Interviewer: The site on this acyl carrier protein from Catellatospora methionotrophica mixes exposed hydrophobic side chains with charged, mostly acidic ones. A binder has to cover the greasy surface without stranding those charges away from water.

The target sequence is: MTVMNATSTYERLSTVFTRVMGVEPPHGPETSPQDVEAWDSLGHIKLFAEAESEFDRQLPDELMIPGHSLRQLAEAVDAAPPA

The starting minibinder, 80 residues long, is: PSKEELIELAEEIYEEVERQGKVSKKFKRYIVLIYRIIKNAPDPDRVEKNVREAAEFVKKNAPGVEELQELADEIERRLA

Predicted structure:
């Protein structure tokens, strides 16, 4: 049985998040915008831009609206086709 | 600065990005969303914060585009 490496994606996404927001995700993968003051609408666009660059993928446009946990964003990265 | 003046600064960013031939479609997409966020902010302090951060975003993400760099610098001076 092949296990997807979602942990590695999350770890890379967490590094990006920390760089953009200035704090580590306080609840790990379950961290959501309400948990982090810097993760407002504009902070989310900054995070999204950095994540697309890190992973070299085009994430779905609906994810540019904040409201998802880091886990959900990592899952979306894994599901996105290669650029 | 008033909410309207701040929105005009955001509109200047948006219009300059639309004129640019040296920015990616993805960058233009980010700017459209940022402009919408600025226009829909509930009060002048939030609008000012968002306009300042938009200028910073432009400076970071369009480093070789002189016209955008100059506009972002002007915005930062006005908001200092």
């Amino acid at each position: 049985m092949t296990v997807m490496n979602a942990t590695s994606t999350y770890e890379r996404l967490s590094t990006v998040f920390t760089r953009v927001m200035g704090v580590e995700p306080p609840h790990g993968p379950e961290t959501s915008p309400q948990d982090v003051e810097a993760w407002d609408s504009l902070g989310h666009i900054k995070l999204f831009a950095e994540a697309e660059s890190e992973f070299d993928r085009q994430l779905p446009d609906e994810l540019m609206i904040p409201g998802h946990s880091l886990r959900q964003l990592a899952e979306a990265v894994d599901a996105a086709p290669p650029a | 600065p008033s909410k309207e003046e701040l929105i005009e600064l955001a509109e200047e960013i948006y219009e300059e990005v639309e004129r640019q031939g040296k920015v990616s479609k993805k960058f233009k997409r980010y700017i459209v969303l940022i402009y919408r966020i600025i226009k829909n902010a509930p009060d002048p302090d939030r609008v000012e914060k968002n306009v300042r951060e938009a200028a910073e975003f432009v400076k970071k993400n369009a480093p070789g585009v002189e016209e955008l760099q100059e506009l972002a610098d002007e915005i930062e001076r006005r908001l200092a």

Designer: Every structure and binding effect we discuss is predicted, not measured.

Interviewer: Take R29K with I34L, in binder helix 2. R29 forms salt bridges with target E52 and D61 and touches M64, while I34 rests on target L42 and I45. Is predicted binding enhanced?

Designer: No, diminished. The variant has no reliable pose, and this pairing cannot show which mutation is responsible.

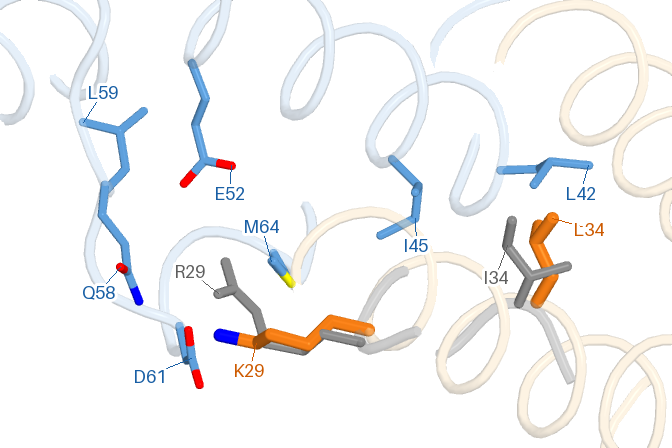
R29K and I34L overlaid on the earlier pose near target L42, I45, E52 and D61, with old side chains gray, new ones orange and target residues blue. Dashes in these pictures mark polar contacts in a single prediction; some don't hold up in repeat predictions, and the text doesn't count them.

Interviewer: Gain, loss or no change from I34L alone, over target L42 and I45?

Designer: A predicted loss, again without a dependable pose. Leucine's different branching may fit poorly here. The starting design remains the baseline.

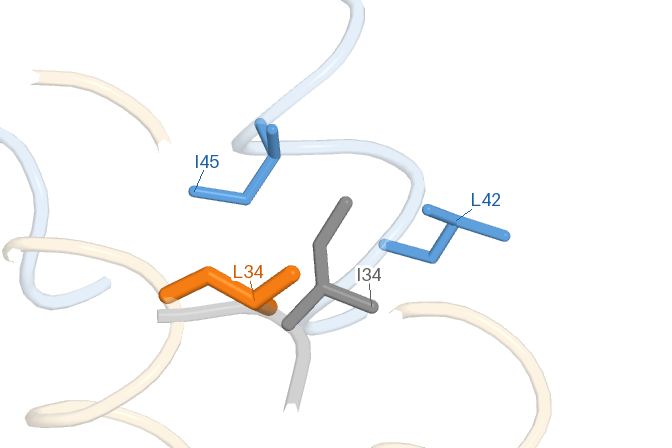
I34L beside target L42 and I45.

Interviewer: K26, in binder helix 2, only grazes target E52. True or false: K26R is predicted to bind less tightly.

Designer: False; it is predicted to bind far more tightly and becomes the baseline. Arginine bridges target E52 and D61, lies against Q58 and M64, and hydrogen-bonds to the L59 backbone. Its broad guanidinium group probably serves more partners than lysine can. Binder R29 gives up target E52, while binder E53 gains a salt bridge to target K46.

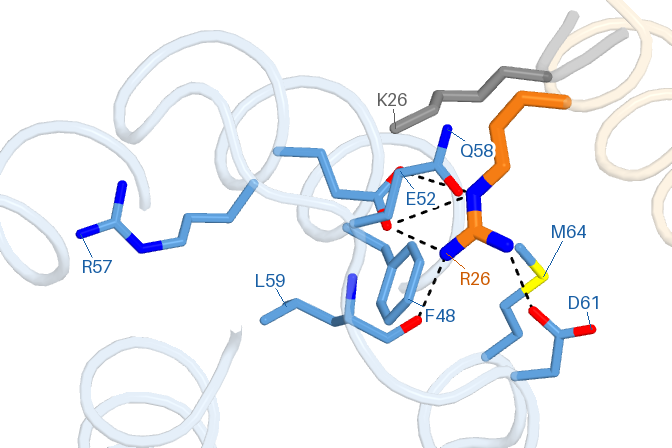
K26R among target E52, Q58, L59, D61 and M64.

Interviewer: N61, in binder helix 3, has no lasting target contact. Does N61M enhance modelled binding?

Designer: Yes, and it is carried forward. Methionine reaches target A49, plausibly extending the hydrophobic cover, although binder Y30 loses touch with target I45.

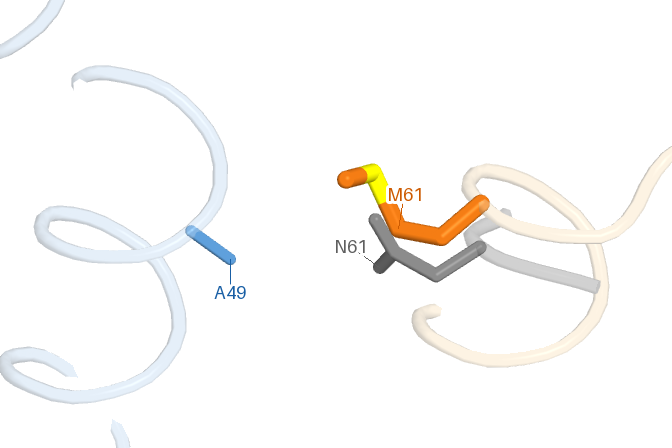
N61M beside target A49.

Interviewer: Binder Y30 covers target F48, A49 and M64 and hydrogen-bonds to E52. Binder K49, in helix 3, pairs with target D40. Gain, loss or no change from Y30I with K49R?

Designer: A computed loss. I30 only brushes target I45, A49 and M64, and R49 holds no partner. Losing the ring may be the cost, but neither mutation is isolated.

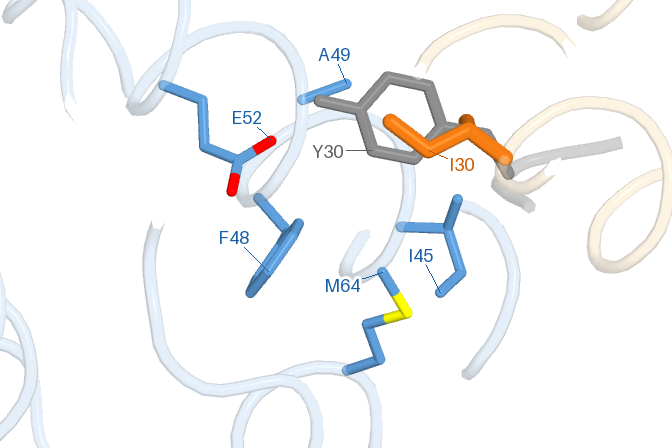
Y30I near target F48, A49, E52 and M64.

Interviewer: True or false: R26P, replacing the arginine that bridges target E52 and D61, weakens predicted binding.

Designer: True, by a wide margin. Proline keeps no stable contact. It has neither charge nor hydrogen-bond donors, and may also disturb the helix.

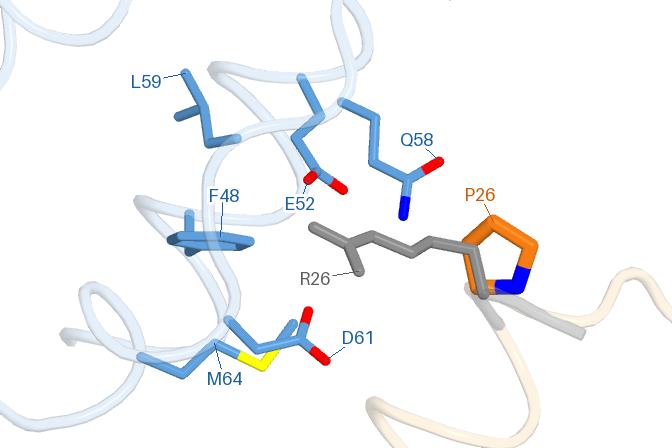
R26P near target E52, L59 and D61.

Interviewer: E53, in binder helix 3, touches target L42 and pairs with K46. Is predicted binding enhanced by E53H?

Designer: No, diminished. Histidine keeps L42 but loses the salt bridge, and binder K60 loses its bridge to target E50. Binder E56 picks up target K46, apparently without making up the difference.

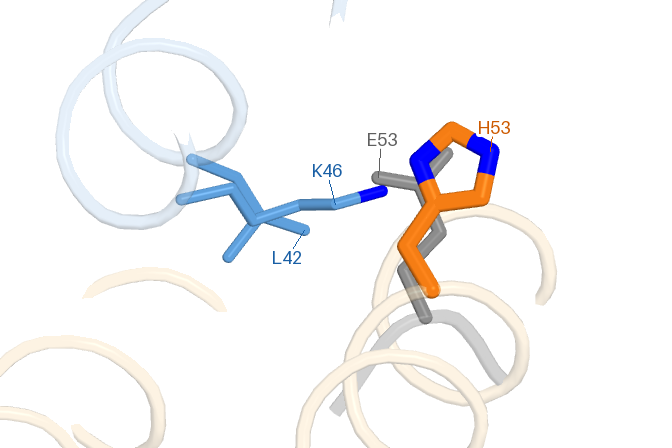
E53H beside target L42 and K46.

Interviewer: Gain, loss or no change from R26V, at the bridge to target E52 and D61?

Designer: A large predicted loss, with no trustworthy pose. Short, nonpolar valine presumably cannot engage either acid.

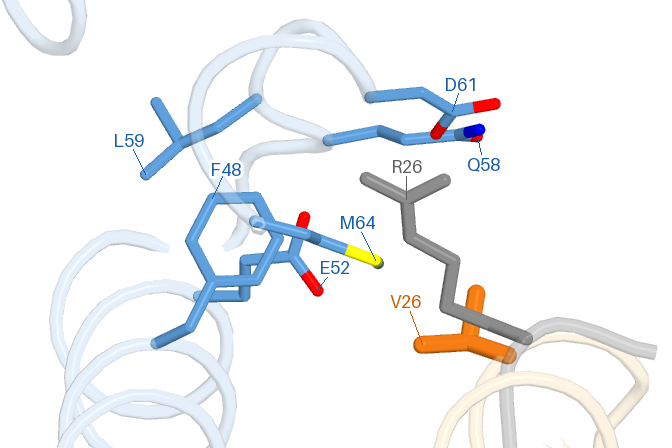
R26V near target E52, D61 and M64.

Interviewer: Binder R29 contacts target D61 and M64, and binder Y30 contacts target F48, A49, E52 and M64. True or false: R29N with Y30F binds less tightly in the predictions.

Designer: False; predicted binding is roughly equal, so the baseline stays. N29 disengages, while F30 drops the hydrogen bond, keeps the hydrophobic contacts and adds target I45. The ring may matter more than its hydroxyl, though the mutations could offset each other.

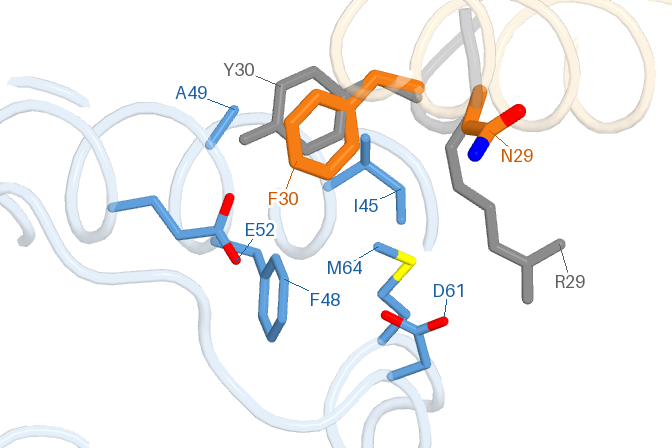
R29N and Y30F near target I45, F48, A49, D61 and M64.

Interviewer: Now R29K with K49R. Binder R29 holds target D61 and M64, and binder K49 pairs with target D40. Is modelled binding enhanced?

Designer: Yes, enhanced, and both mutations enter the baseline. K29 keeps the same partners, while R49 has no persistent one. These contacts don't explain the gain, and neither mutation can take the credit alone.

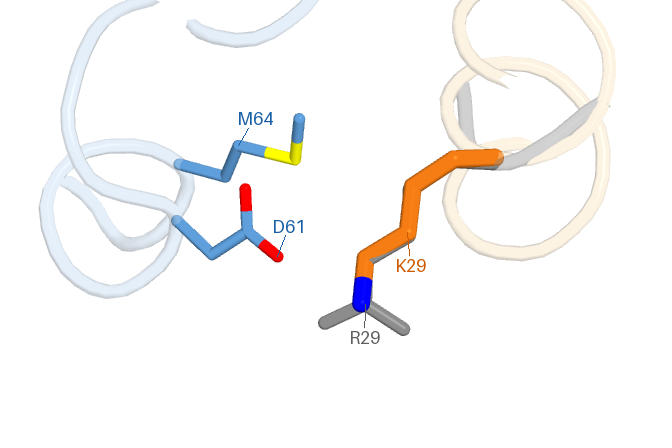
R29K beside target D61 and M64.

Interviewer: Binder Y30 sits on target F48, A49 and M64 and bonds to E52, while binder E53 meets target L42 and K46. Gain, loss or no change from Y30I with E53D?

Designer: A predicted loss. D53 retains both partners, but I30 keeps only A49. Both variants containing Y30I fare worse, which suggests, without isolating it, that this position needs a ring's breadth.

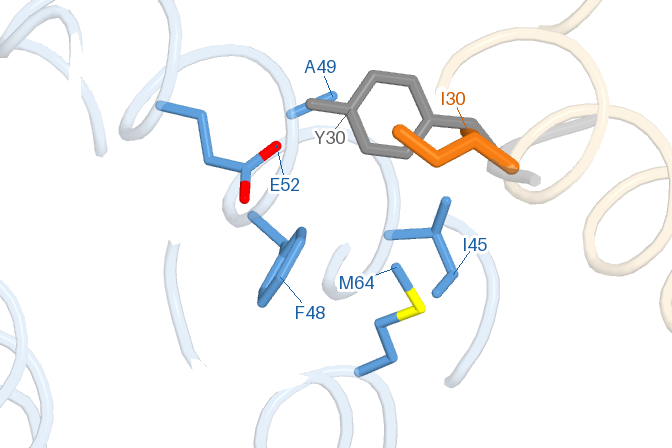
Y30I near target F48, A49, E52 and M64.

Interviewer: N50, in binder helix 3, lies against target L42. True or false: N50V loosens predicted binding.

Designer: True, greatly. Valine still touches L42, and binder R49 even gains a bridge to target D40, so the contacts offer no explanation. Perhaps asparagine's polarity or shape matters.

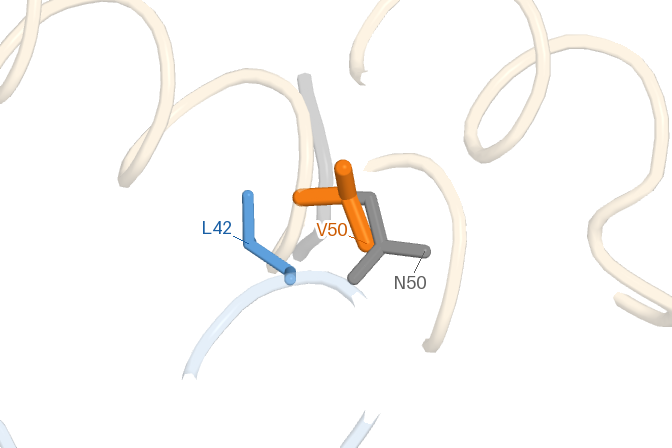
N50V beside target L42.

Interviewer: Binder R26 spans target E52, Q58, L59, D61 and M64. Does R26H enhance computed binding?

Designer: No, it is sharply diminished. Histidine touches and hydrogen-bonds to E52 alone. Being shorter and mostly neutral, it probably cannot tie the two acids together.

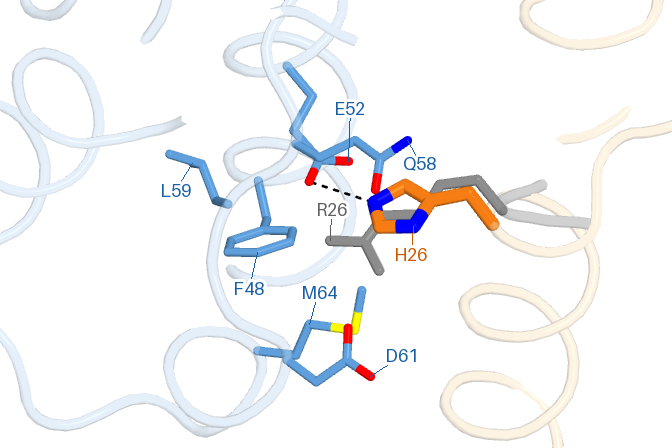
R26H among target E52, Q58, L59, D61 and M64.

Interviewer: Binder R49 has no regular partner, and binder N50 touches target L42. Gain, loss or no change from R49Y with N50I?

Designer: A large modelled loss. Y49 skims L42 and I50 stays against it, which leaves the cause unclear.

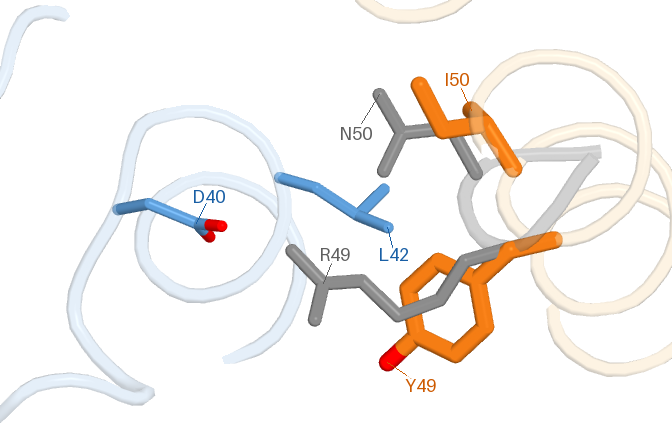
R49Y and N50I near target D40 and L42.

Interviewer: True or false: N50I alone, at that contact with target L42, weakens predicted binding.

Designer: True, and heavily, even without R49Y. The contact survives, as with valine. Both replacements are nonpolar and branch close to the backbone, so they may strain the helix or remove a useful polar group.

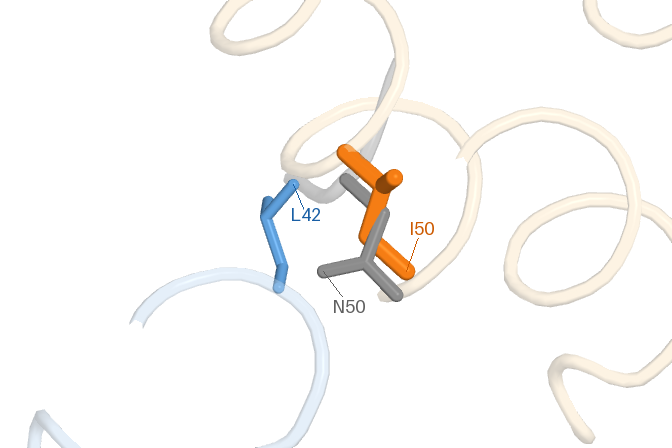
N50I beside target L42.

Interviewer: F57, in binder helix 3, lies across target K46 and A49. Is predicted binding enhanced by F57L?

Designer: No, much diminished, although binder R49 gains target D40. Leucine scarcely reaches K46 and loses A49. The flat ring likely covers lysine's hydrocarbon stem and the small alanine together.

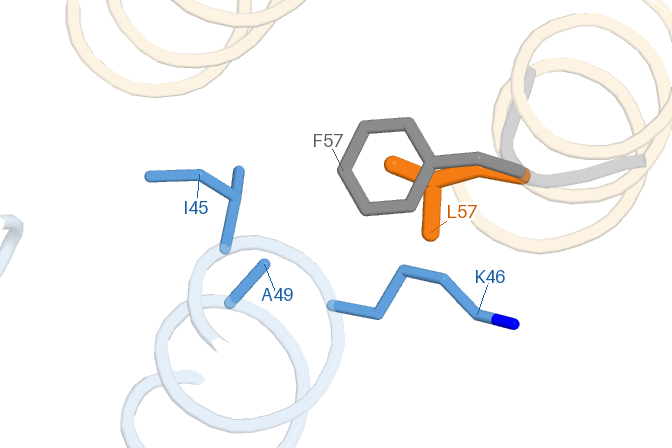
F57L near target I45, K46 and A49.

Interviewer: Binder D45, in helix 3, and E66, in helix 4, make no sustained target contact. Gain, loss or no change from D45E with E66P?

Designer: Essentially no predicted change, probably because neither new residue engages the target either. The baseline stays.

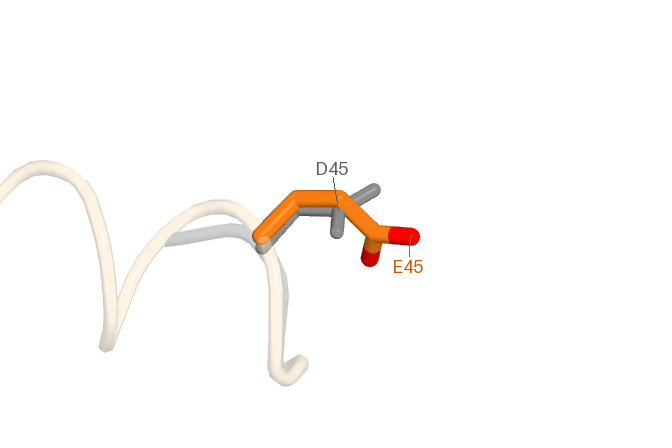
D45E, with no target residue close enough to draw.

Interviewer: Binder R26 bridges target E52 and D61, and binder F57 covers target K46 and A49. True or false: R26N with F57Y is expected to bind less tightly.

Designer: True, far less, and no convincing pose emerges. Given the other replacements at 26, losing arginine could suffice, so tyrosine's own effect is unknown.

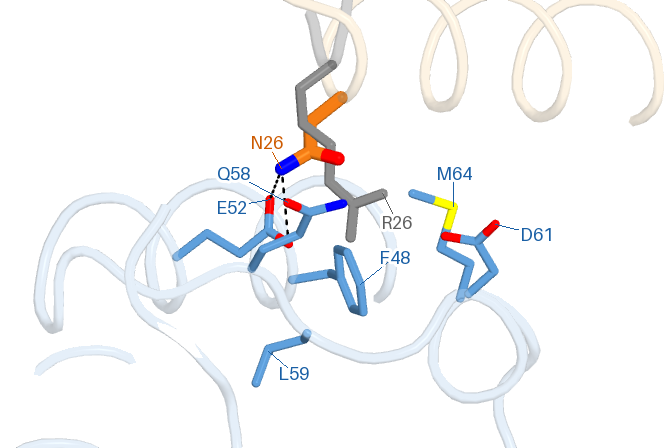
R26N near target E52, L59 and D61.

Interviewer: Binder I34 rests on target L42 and I45. Does I34M enhance predicted binding?

Designer: No, it is essentially unaltered, and the mutation is not kept. Methionine preserves both contacts, and binder R49 pairs with target D40. A flexible chain may adapt where leucine's fork cannot.

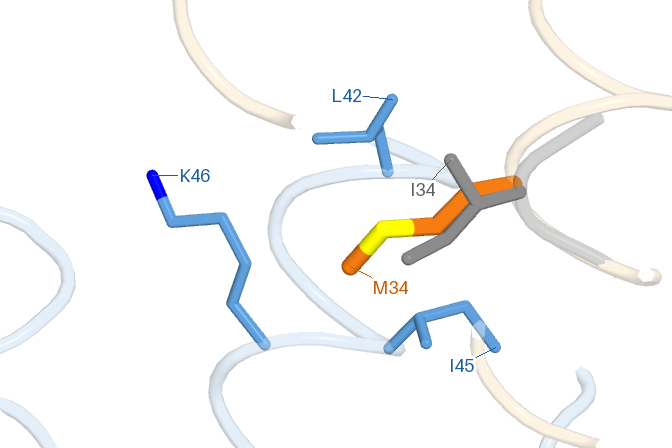
I34M near target L42, I45 and K46.

Interviewer: Which design comes out best overall?

Designer: The one carrying K26R, R29K, K49R and N61M. It is predicted to bind far better than the start, with a confidently modelled interface.

Its sequence is: PSKEELIELAEEIYEEVERQGKVSKRFKKYIVLIYRIIKNAPDPDRVERNVREAAEFVKKMAPGVEELQELADEIERRLA

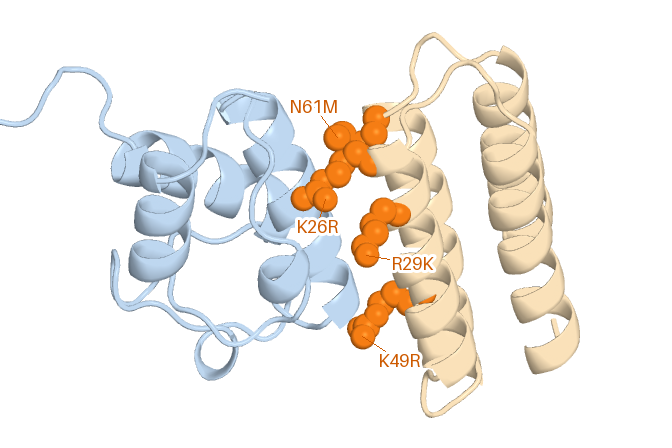
The final complex, with the target pale blue, the binder pale orange and side chains that differ from the start as orange spheres.

Interviewer: What does this target want from a binder?

Designer: The predictions favor arginine at binder position 26, joining target E52, D61 and the L59 backbone. They also favor broad hydrophobic cover: an aromatic ring at binder 30 over target F48, A49 and M64, phenylalanine at 57 over target K46 and A49, and methionine at 61 beside it. Isoleucine or methionine suits binder 34, while the unvaried binder L33 and I37 extend the cover across target S41, L42, I45 and M64.

Around that patch, they favor asparagine at binder 50 and an acid at 53 facing target K46. Binder K29, R46 and K60 meet target D61, D40 and E50 respectively, though K29's advantage appears only together with R49.

They argue against shortening binder 26, trading the rings at 30 or 57 for aliphatic chains, leucine at 34, histidine at 53, and valine or isoleucine at 50, even though that position faces a hydrophobic target residue.